# Changing an antibody Fv against an archaeal Amphi-Trp domain-containing protein

Target: METFDGDEAERRAVARHARDLADSGRYAADADVELTPEHVVVQLADAPEGSPADRWNWWLGALEVAHGGYAEFRLRNREE

Starting Fv: VH: QVQLQESGPGLVKPSETLSLTCTVSGFSVSLANLHWVRQAPGKGLEWLGVIFPDGITIYNTPFTSRLTISVDTSKNQFSLKLSSVTAADTAVYYCARSFNSYFVHWGQGTLVTVSS VL: EIVLTQSPDFQSVTPKEKVTITCRASQSISSHLHWYQQKPDQSPKLLIKHASTLESGIPSRFSGSGSGTDFTLTINSLEAEDAATYYCQQQIDFPATFGQGTKLEIK

In silico complex, binder last:
Amino acid sequence: METFDGDEAERRAVARHARDLADSGRYAADADVELTPEHVVVQLADAPEGSPADRWNWWLGALEVAHGGYAEFRLRNREE
Amino acid sequence: QVQLQESGPGLVKPSETLSLTCTVSGFSVSLANLHWVRQAPGKGLEWLGVIFPDGITIYNTPFTSRLTISVDTSKNQFSLKLSSVTAADTAVYYCARSFNSYFVHWGQGTLVTVSS
Amino acid sequence: EIVLTQSPDFQSVTPKEKVTITCRASQSISSHLHWYQQKPDQSPKLLIKHASTLESGIPSRFSGSGSGTDFTLTINSLEAEDAATYYCQQQIDFPATFGQGTKLEIK
Repeated sequence: METFDGDEAERRAVARHARDLADSGRYAADADVELTPEHVVVQLADAPEGSPADRWNWWLGALEVAHGGYAEFRLRNREE
Repeated sequence: QVQLQESGPGLVKPSETLSLTCTVSGFSVSLANLHWVRQAPGKGLEWLGVIFPDGITIYNTPFTSRLTISVDTSKNQFSLKLSSVTAADTAVYYCARSFNSYFVHWGQGTLVTVSS
Repeated sequence: EIVLTQSPDFQSVTPKEKVTITCRASQSISSHLHWYQQKPDQSPKLLIKHASTLESGIPSRFSGSGSGTDFTLTINSLEAEDAATYYCQQQIDFPATFGQGTKLEIK
């Protein structure tokens, strides 16, 4: 997370949502592996340039296309 | 130096399976999003699909029933299989790596001809 | 799926002229549109990323502009080596898509 530009609160929100996703079991069921910080970093680096929240939401969009059921893990605006 | 290199048979018979391998050097296939893109002779670029480090794939809609992308981390390779090919599948096939949503590294491309 | 429509499909241009190629997206993609050059028998080469950012090593005669749905690639003072096919591309959504291409020929 510290490798991407953005508001400190926004980086913390991304980290919290990544933990929520991991804890939900949804990702592990779909990918047949546990979510790792390294995989999150790869996906955020492949997202279009933007804030940490924008990059996170892009990756959830990819997961939604692949499997569905990931919209609930999206971030709102940065005050969130 | 980052390099991607496509390999596989250049001629495939109709109804058979087209099988290609991309050999990667300069980075690990387990740390990148890896794509196949093709180009029919005289035509434009067509995105086929992507494989993520965790094995999740997204395939372009026309190919969802025929396309398989897989990875072999021990050989640092990823592959494409396209089943039930026809002459319409004749194309140059590229492997590519994305970063910031654009394709930064491309293989040289390999022509696959589907013909009897 | 986001459709990218380029214009023109083909253009024959005299050296040193200014060339403009457009790409229109079927829905807003903000500034996340990228341009590639492809010469015969070669892989595509990234020219411009994020609508207007020139890729390292690309001559300054190339520039890009636009946001939302309408994007432009401009070549100021065209050179003979710029004869190629140009593609726009997006992956803000999946599937990734390319424009149909614009072929430039130099007289």

The site combines helical target residues, including Q43, D46, W58 and A62, with loop residues A31 to V33 and A47 to E49. Binder residues are labelled heavy or light, and unlabelled residues are the target's. Numbering is sequential along each chain, not by an antibody scheme. All structures and changes in binding here are predicted, not measured.

## Round 1: heavy N100 to R and S101 to G

CDR-H3 changes from N to R at position 100 and S to G at position 101. Heavy N100 hydrogen-bonds to R55 and the A45 backbone, while heavy S101 bonds to the D46 backbone and rests on P48. The pair is predicted to be favorable for binding and enters the working design.

Heavy R100 forms a salt bridge with E49, hydrogen-bonds to A45 and D46, and lies against A47, while heavy G101 makes little contact. The salt bridge may outweigh repulsion from nearby R55, though neither change is tested alone.

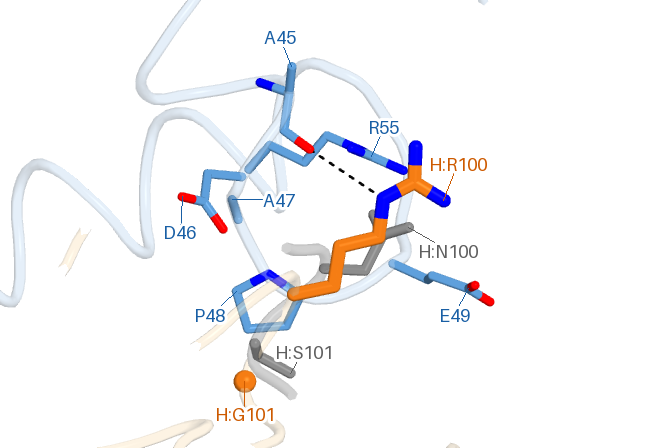
Heavy N100 to R and S101 to G near D46, E49 and R55, with old side chains gray, new ones orange and target residues blue. These views use one predicted model apiece and draw its polar contacts as dashes; a bond that most other predictions lack is treated as absent in the text.

## Round 2: heavy R100 to W

R to W at heavy position 100 replaces the side chain paired with E49. This leaves the Fv a much weaker predicted binder, so arginine stays. Tryptophan keeps the hydrogen bonds to A45 and D46 and touches E49, which suggests that the missing charge matters.

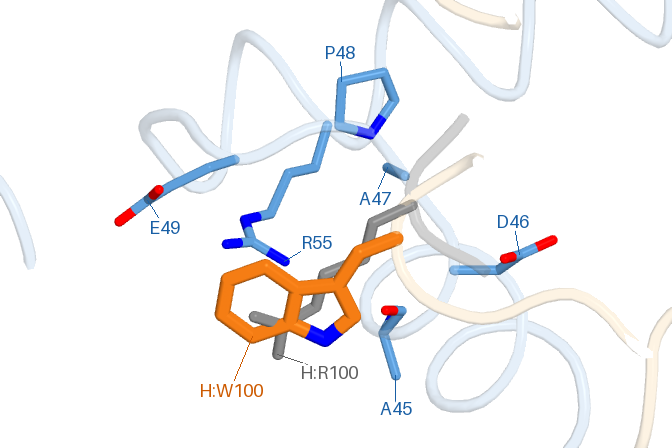
Heavy R100 to W near A45, D46 and E49.

## Round 3: light F94 to Y

F to Y at light position 94 adds a hydroxyl to a CDR-L3 ring lying against W58, A62 and V65. Predicted affinity declines sharply, and the change is dropped. Tyrosine loses V65, and heavy R100 loses contacts with A45 and A47. The hydroxyl is probably costly to bury on this nonpolar surface.

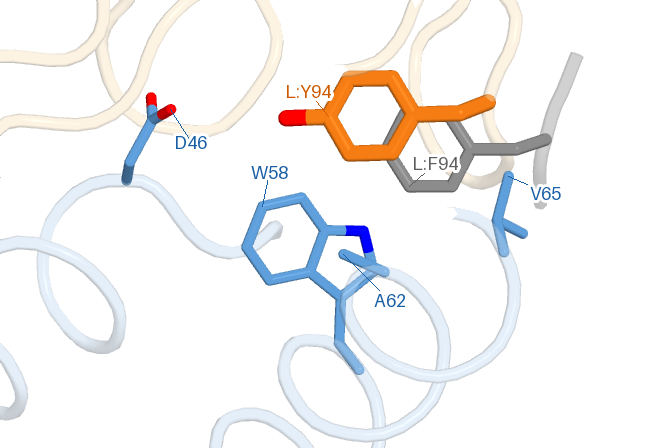
Light F94 to Y beside W58, A62 and V65.

## Round 4: heavy F52 to S

F to S at heavy position 52 replaces a CDR-H2 ring that touches A62. The change is computed to be strongly affinity-reducing and is not kept. The variant cannot be placed reliably on the target, so lost hydrophobic packing is only a plausible explanation.

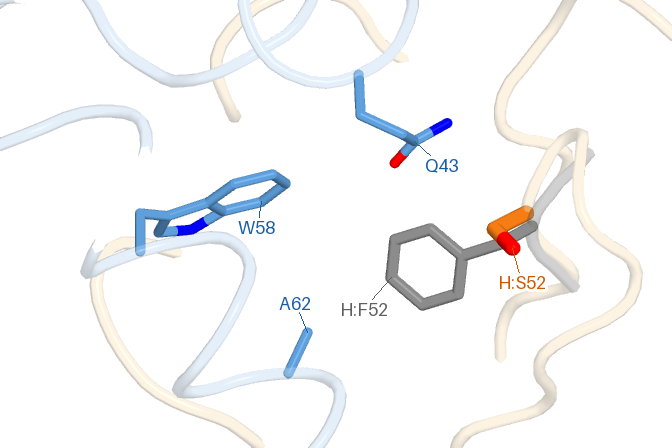
Heavy F52 to S, laid onto the earlier design's pose, near Q43, W58 and A62.

## Round 5: heavy D54 to G and S98 to T

The heavy chain changes from D to G at position 54 and S to T at position 98. Heavy D54 in CDR-H2 hydrogen-bonds to Y27 and touches A31, while heavy S98 in CDR-H3 grazes D46. The predicted strength of binding grows, and both changes are carried forward.

Heavy G54 makes a backbone-to-backbone hydrogen bond with D32, and the heavy P53 backbone bonds to Y27. Heavy T98 has no lasting contact. Glycine may let the loop settle closer while removing a negative charge near D32, but its share of the gain is not isolated.

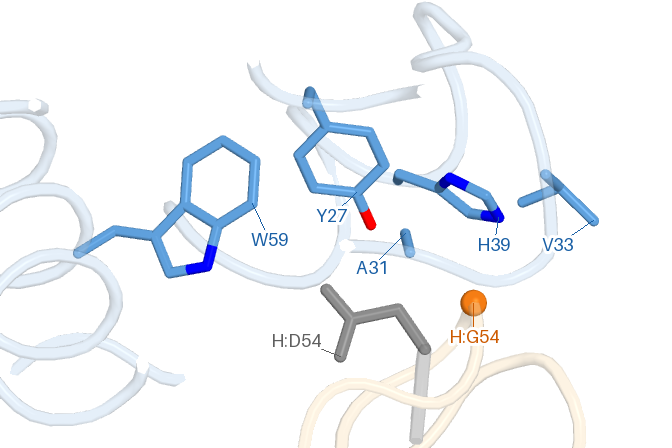
Heavy D54 to G near Y27, A31 and V33.

## Round 6: heavy I58 to F

I to F at heavy position 58 enlarges a CDR-H2 side chain resting on A62, V65 and A66. The change is modelled as unfavorable for binding, so isoleucine stays. The ring meets the same residues, but heavy F52 shifts from A62 toward W59 and L63, perhaps through crowding.

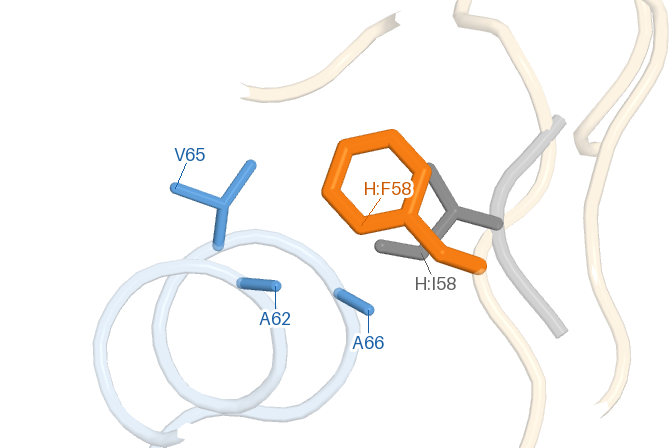
Heavy I58 to F beside A62, V65 and A66.

## Round 7: heavy Y102 to R

Y to R at heavy position 102 alters a CDR-H3 residue with no consistent target contact. This leaves the Fv a stronger predicted binder and joins the working design. The arginine forms a salt bridge with E49, the likely source of the gain.

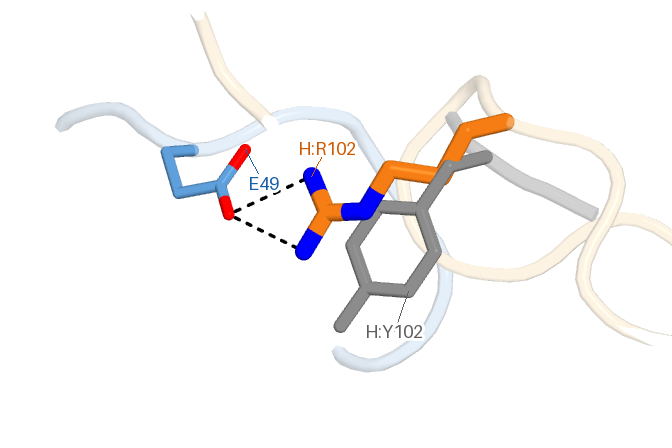
Heavy Y102 to R near E49.

## Round 8: heavy N33 to R

N to R at heavy position 33 replaces a CDR-H1 residue that hydrogen-bonds to Q43 and D46. Computed affinity improves, and the change is kept. Arginine still bonds to both, adds a salt bridge with D46 and lies against W58. Its length and charge probably let it serve the acidic and aromatic parts of the site together.

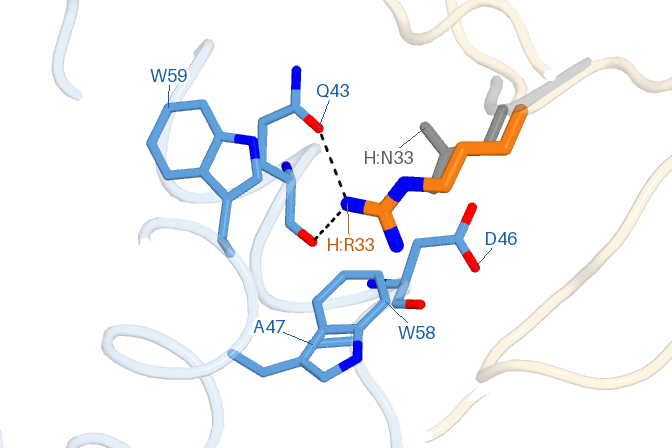
Heavy N33 to R among Q43, D46 and W58.

## Round 9: heavy I56 to K and T57 to M

CDR-H2 changes from I to K at position 56 and T to M at position 57. Heavy I56 nestles among D30, A31, L63 and H67, while heavy T57 brushes A66. The pair is predicted to be strongly affinity-reducing and is discarded.

Lysine retains only H67, and methionine remains marginal. Lost nonpolar packing at heavy position 56 is the likelier cause, although the changes are not separated.

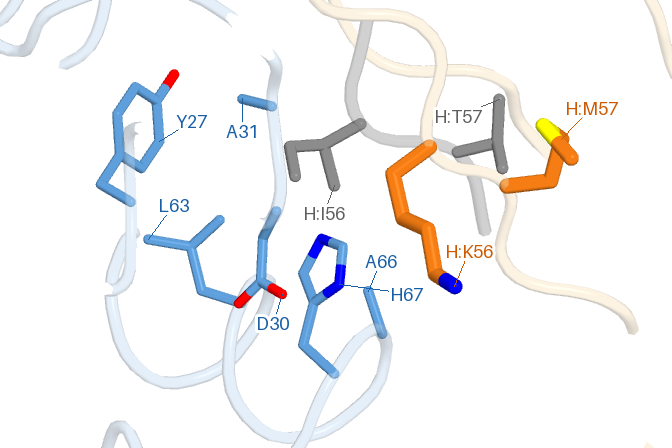
Heavy I56 to K and T57 to M near A31, L63, A66 and H67.

## Round 10: light H50 to N

H to N at light position 50 swaps a CDR-L2 residue lying against E49. The predicted strength of binding persists at about the same level, and histidine stays. Asparagine hydrogen-bonds to E49, but light H32 loses contact with that residue, possibly an even trade.

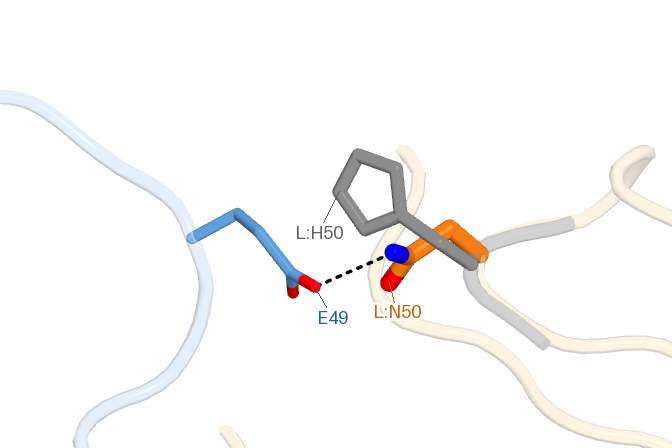
Light H50 to N beside E49.

## Round 11: heavy L31 to H

L to H at heavy position 31 replaces a CDR-H1 side chain resting on V42. The change is expected to be roughly neutral for binding and is not adopted. Histidine only skims V42, suggesting that this contact contributes little.

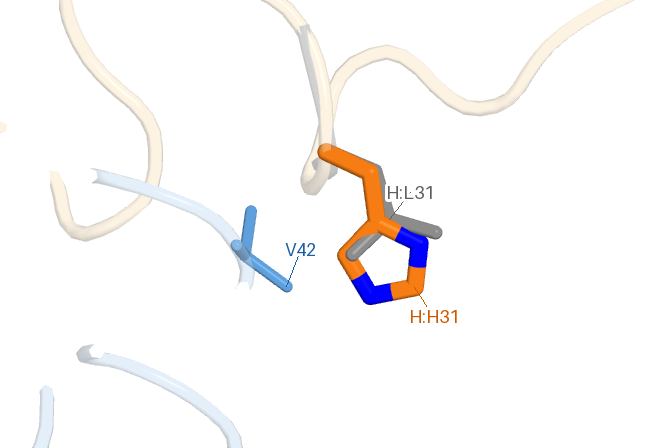
Heavy L31 to H beside V42.

## Round 12: heavy G55 to S

G to S at heavy position 55 adds a side chain where CDR-H2 just reaches D32. This leaves the Fv an about equally good predicted binder, and glycine stays. Serine hydrogen-bonds to D32, which may only repay the cost of displacing water.

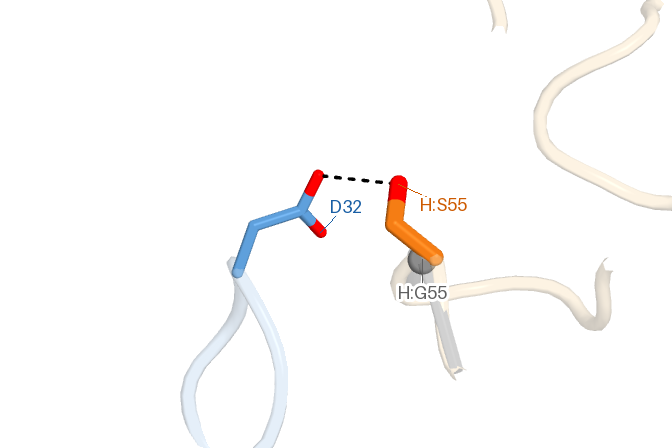
Heavy G55 to S beside D32.

## Round 13: heavy F99 to N

F to N at heavy position 99 replaces a CDR-H3 ring lying against D46. Modelled affinity holds about steady, and the working design is unchanged. Asparagine hydrogen-bonds to D46 while heavy R100 loses its bond to A45, so the effects may cancel.

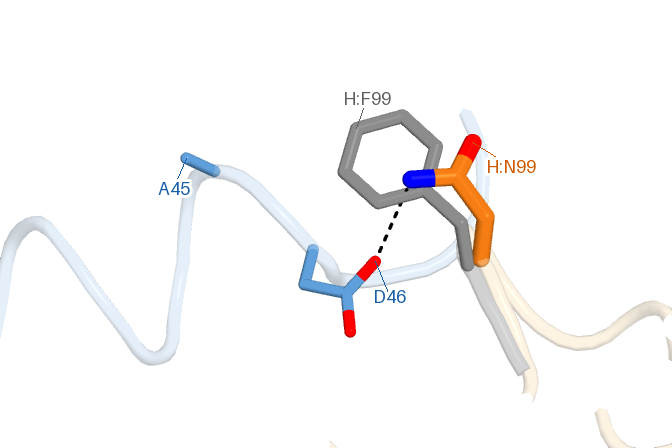
Heavy F99 to N near A45 and D46.

## Round 14: heavy F99 to I

F to I at heavy position 99 trades the same ring on D46 for a branched side chain. The change is computed to be roughly affinity-neutral and is not kept. Isoleucine hardly reaches D46, and heavy R100 rearranges its backbone contacts. The ring appears dispensable.

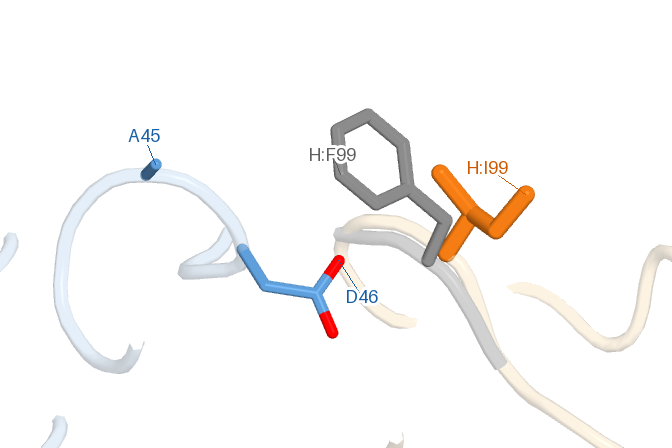
Heavy F99 to I near A45 and D46.

## Round 15: heavy F52 to N

F to N at heavy position 52 replaces a ring that now sits against W58, W59 and A62. The predicted strength of binding shrinks, so phenylalanine stays. Asparagine finds no stable contact, and heavy R33 loses its bond to the D46 backbone. Like serine, it is probably too small and polar for this patch.

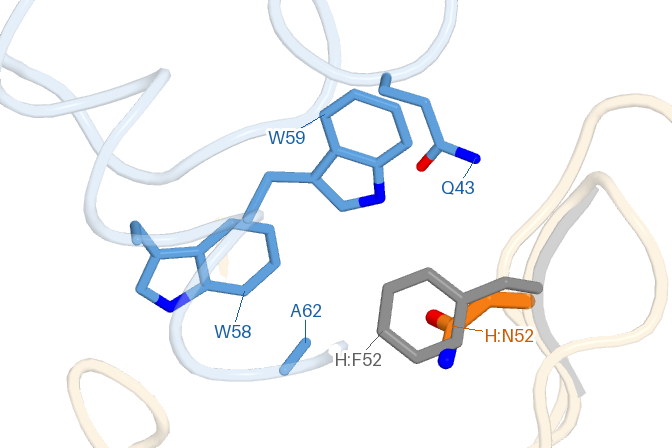
Heavy F52 to N near W58, W59 and A62.

## Round 16: heavy G54 to K

G to K at heavy position 54 adds a long side chain where the backbone bonds to D32. The change is predicted to be unfavorable for binding and is dropped. That bond disappears, and lysine only brushes Y27, V33 and H39. The loop may need the small size or backbone freedom of glycine.

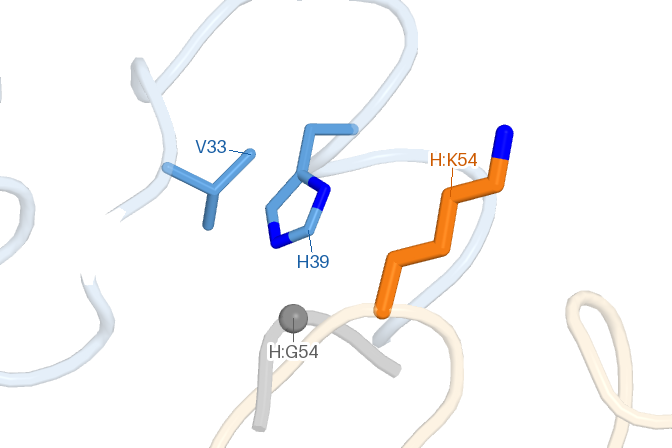
Heavy G54 to K near V33 and H39.

## Round 17: heavy F52 to V and R100 to D

The heavy chain changes from F to V at position 52 and R to D at position 100. Heavy F52 contacts W58, W59 and A62, while heavy R100 lies along A45 to A47 and E49. The pair leaves the Fv a much weaker predicted binder and is rejected.

No trustworthy bound arrangement emerges. Valine may underfill the aromatic patch and aspartate may repel D46 and E49, but their effects cannot be told apart.

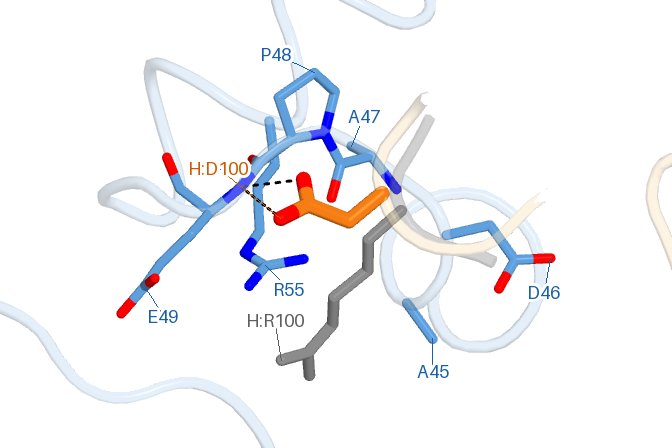
Heavy R100 to D with D46, E49 and R55.

## The final design

The best design is the one from round 8, predicted to bind far better than the start. Its changes are all in the heavy chain: N33 to R, D54 to G, S98 to T, N100 to R, S101 to G and Y102 to R.

Final Fv: VH: QVQLQESGPGLVKPSETLSLTCTVSGFSVSLARLHWVRQAPGKGLEWLGVIFPGGITIYNTPFTSRLTISVDTSKNQFSLKLSSVTAADTAVYYCARTFRGRFVHWGQGTLVTVSS VL: EIVLTQSPDFQSVTPKEKVTITCRASQSISSHLHWYQQKPDQSPKLLIKHASTLESGIPSRFSGSGSGTDFTLTINSLEAEDAATYYCQQQIDFPATFGQGTKLEIK

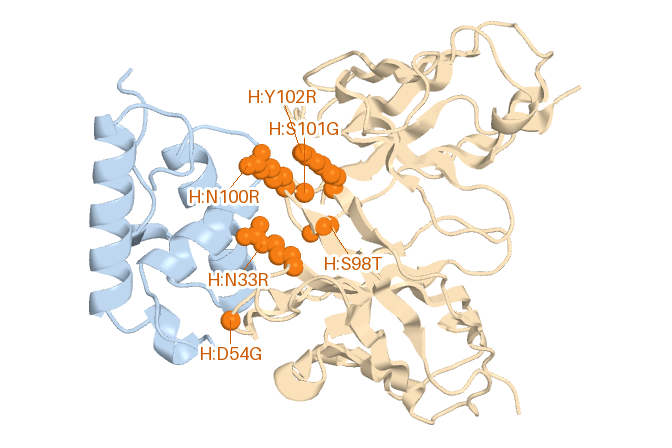
The final complex, with the target pale blue, the binder pale orange and side chains that differ from the start as orange spheres.

## What this target wants

The predictions favor positive charge facing D46 and E49, supplied by arginines at heavy positions 33, 100 and 102. Along the helix from W58 to H67, they favor well-fitted nonpolar side chains: phenylalanine at heavy 52 and light 94, and isoleucine at heavy 58 and probably 56. Glycine suits heavy 54, where the backbone meets D32.

Heavy positions 31, 55 and 99 and light position 50 tolerate the changes tried, and new hydrogen bonds there bring no clear predicted gain. The predictions argue against removing the positive charge at heavy 100, putting polar groups on the hydrophobic patch, and adding bulk at heavy 54 or 58.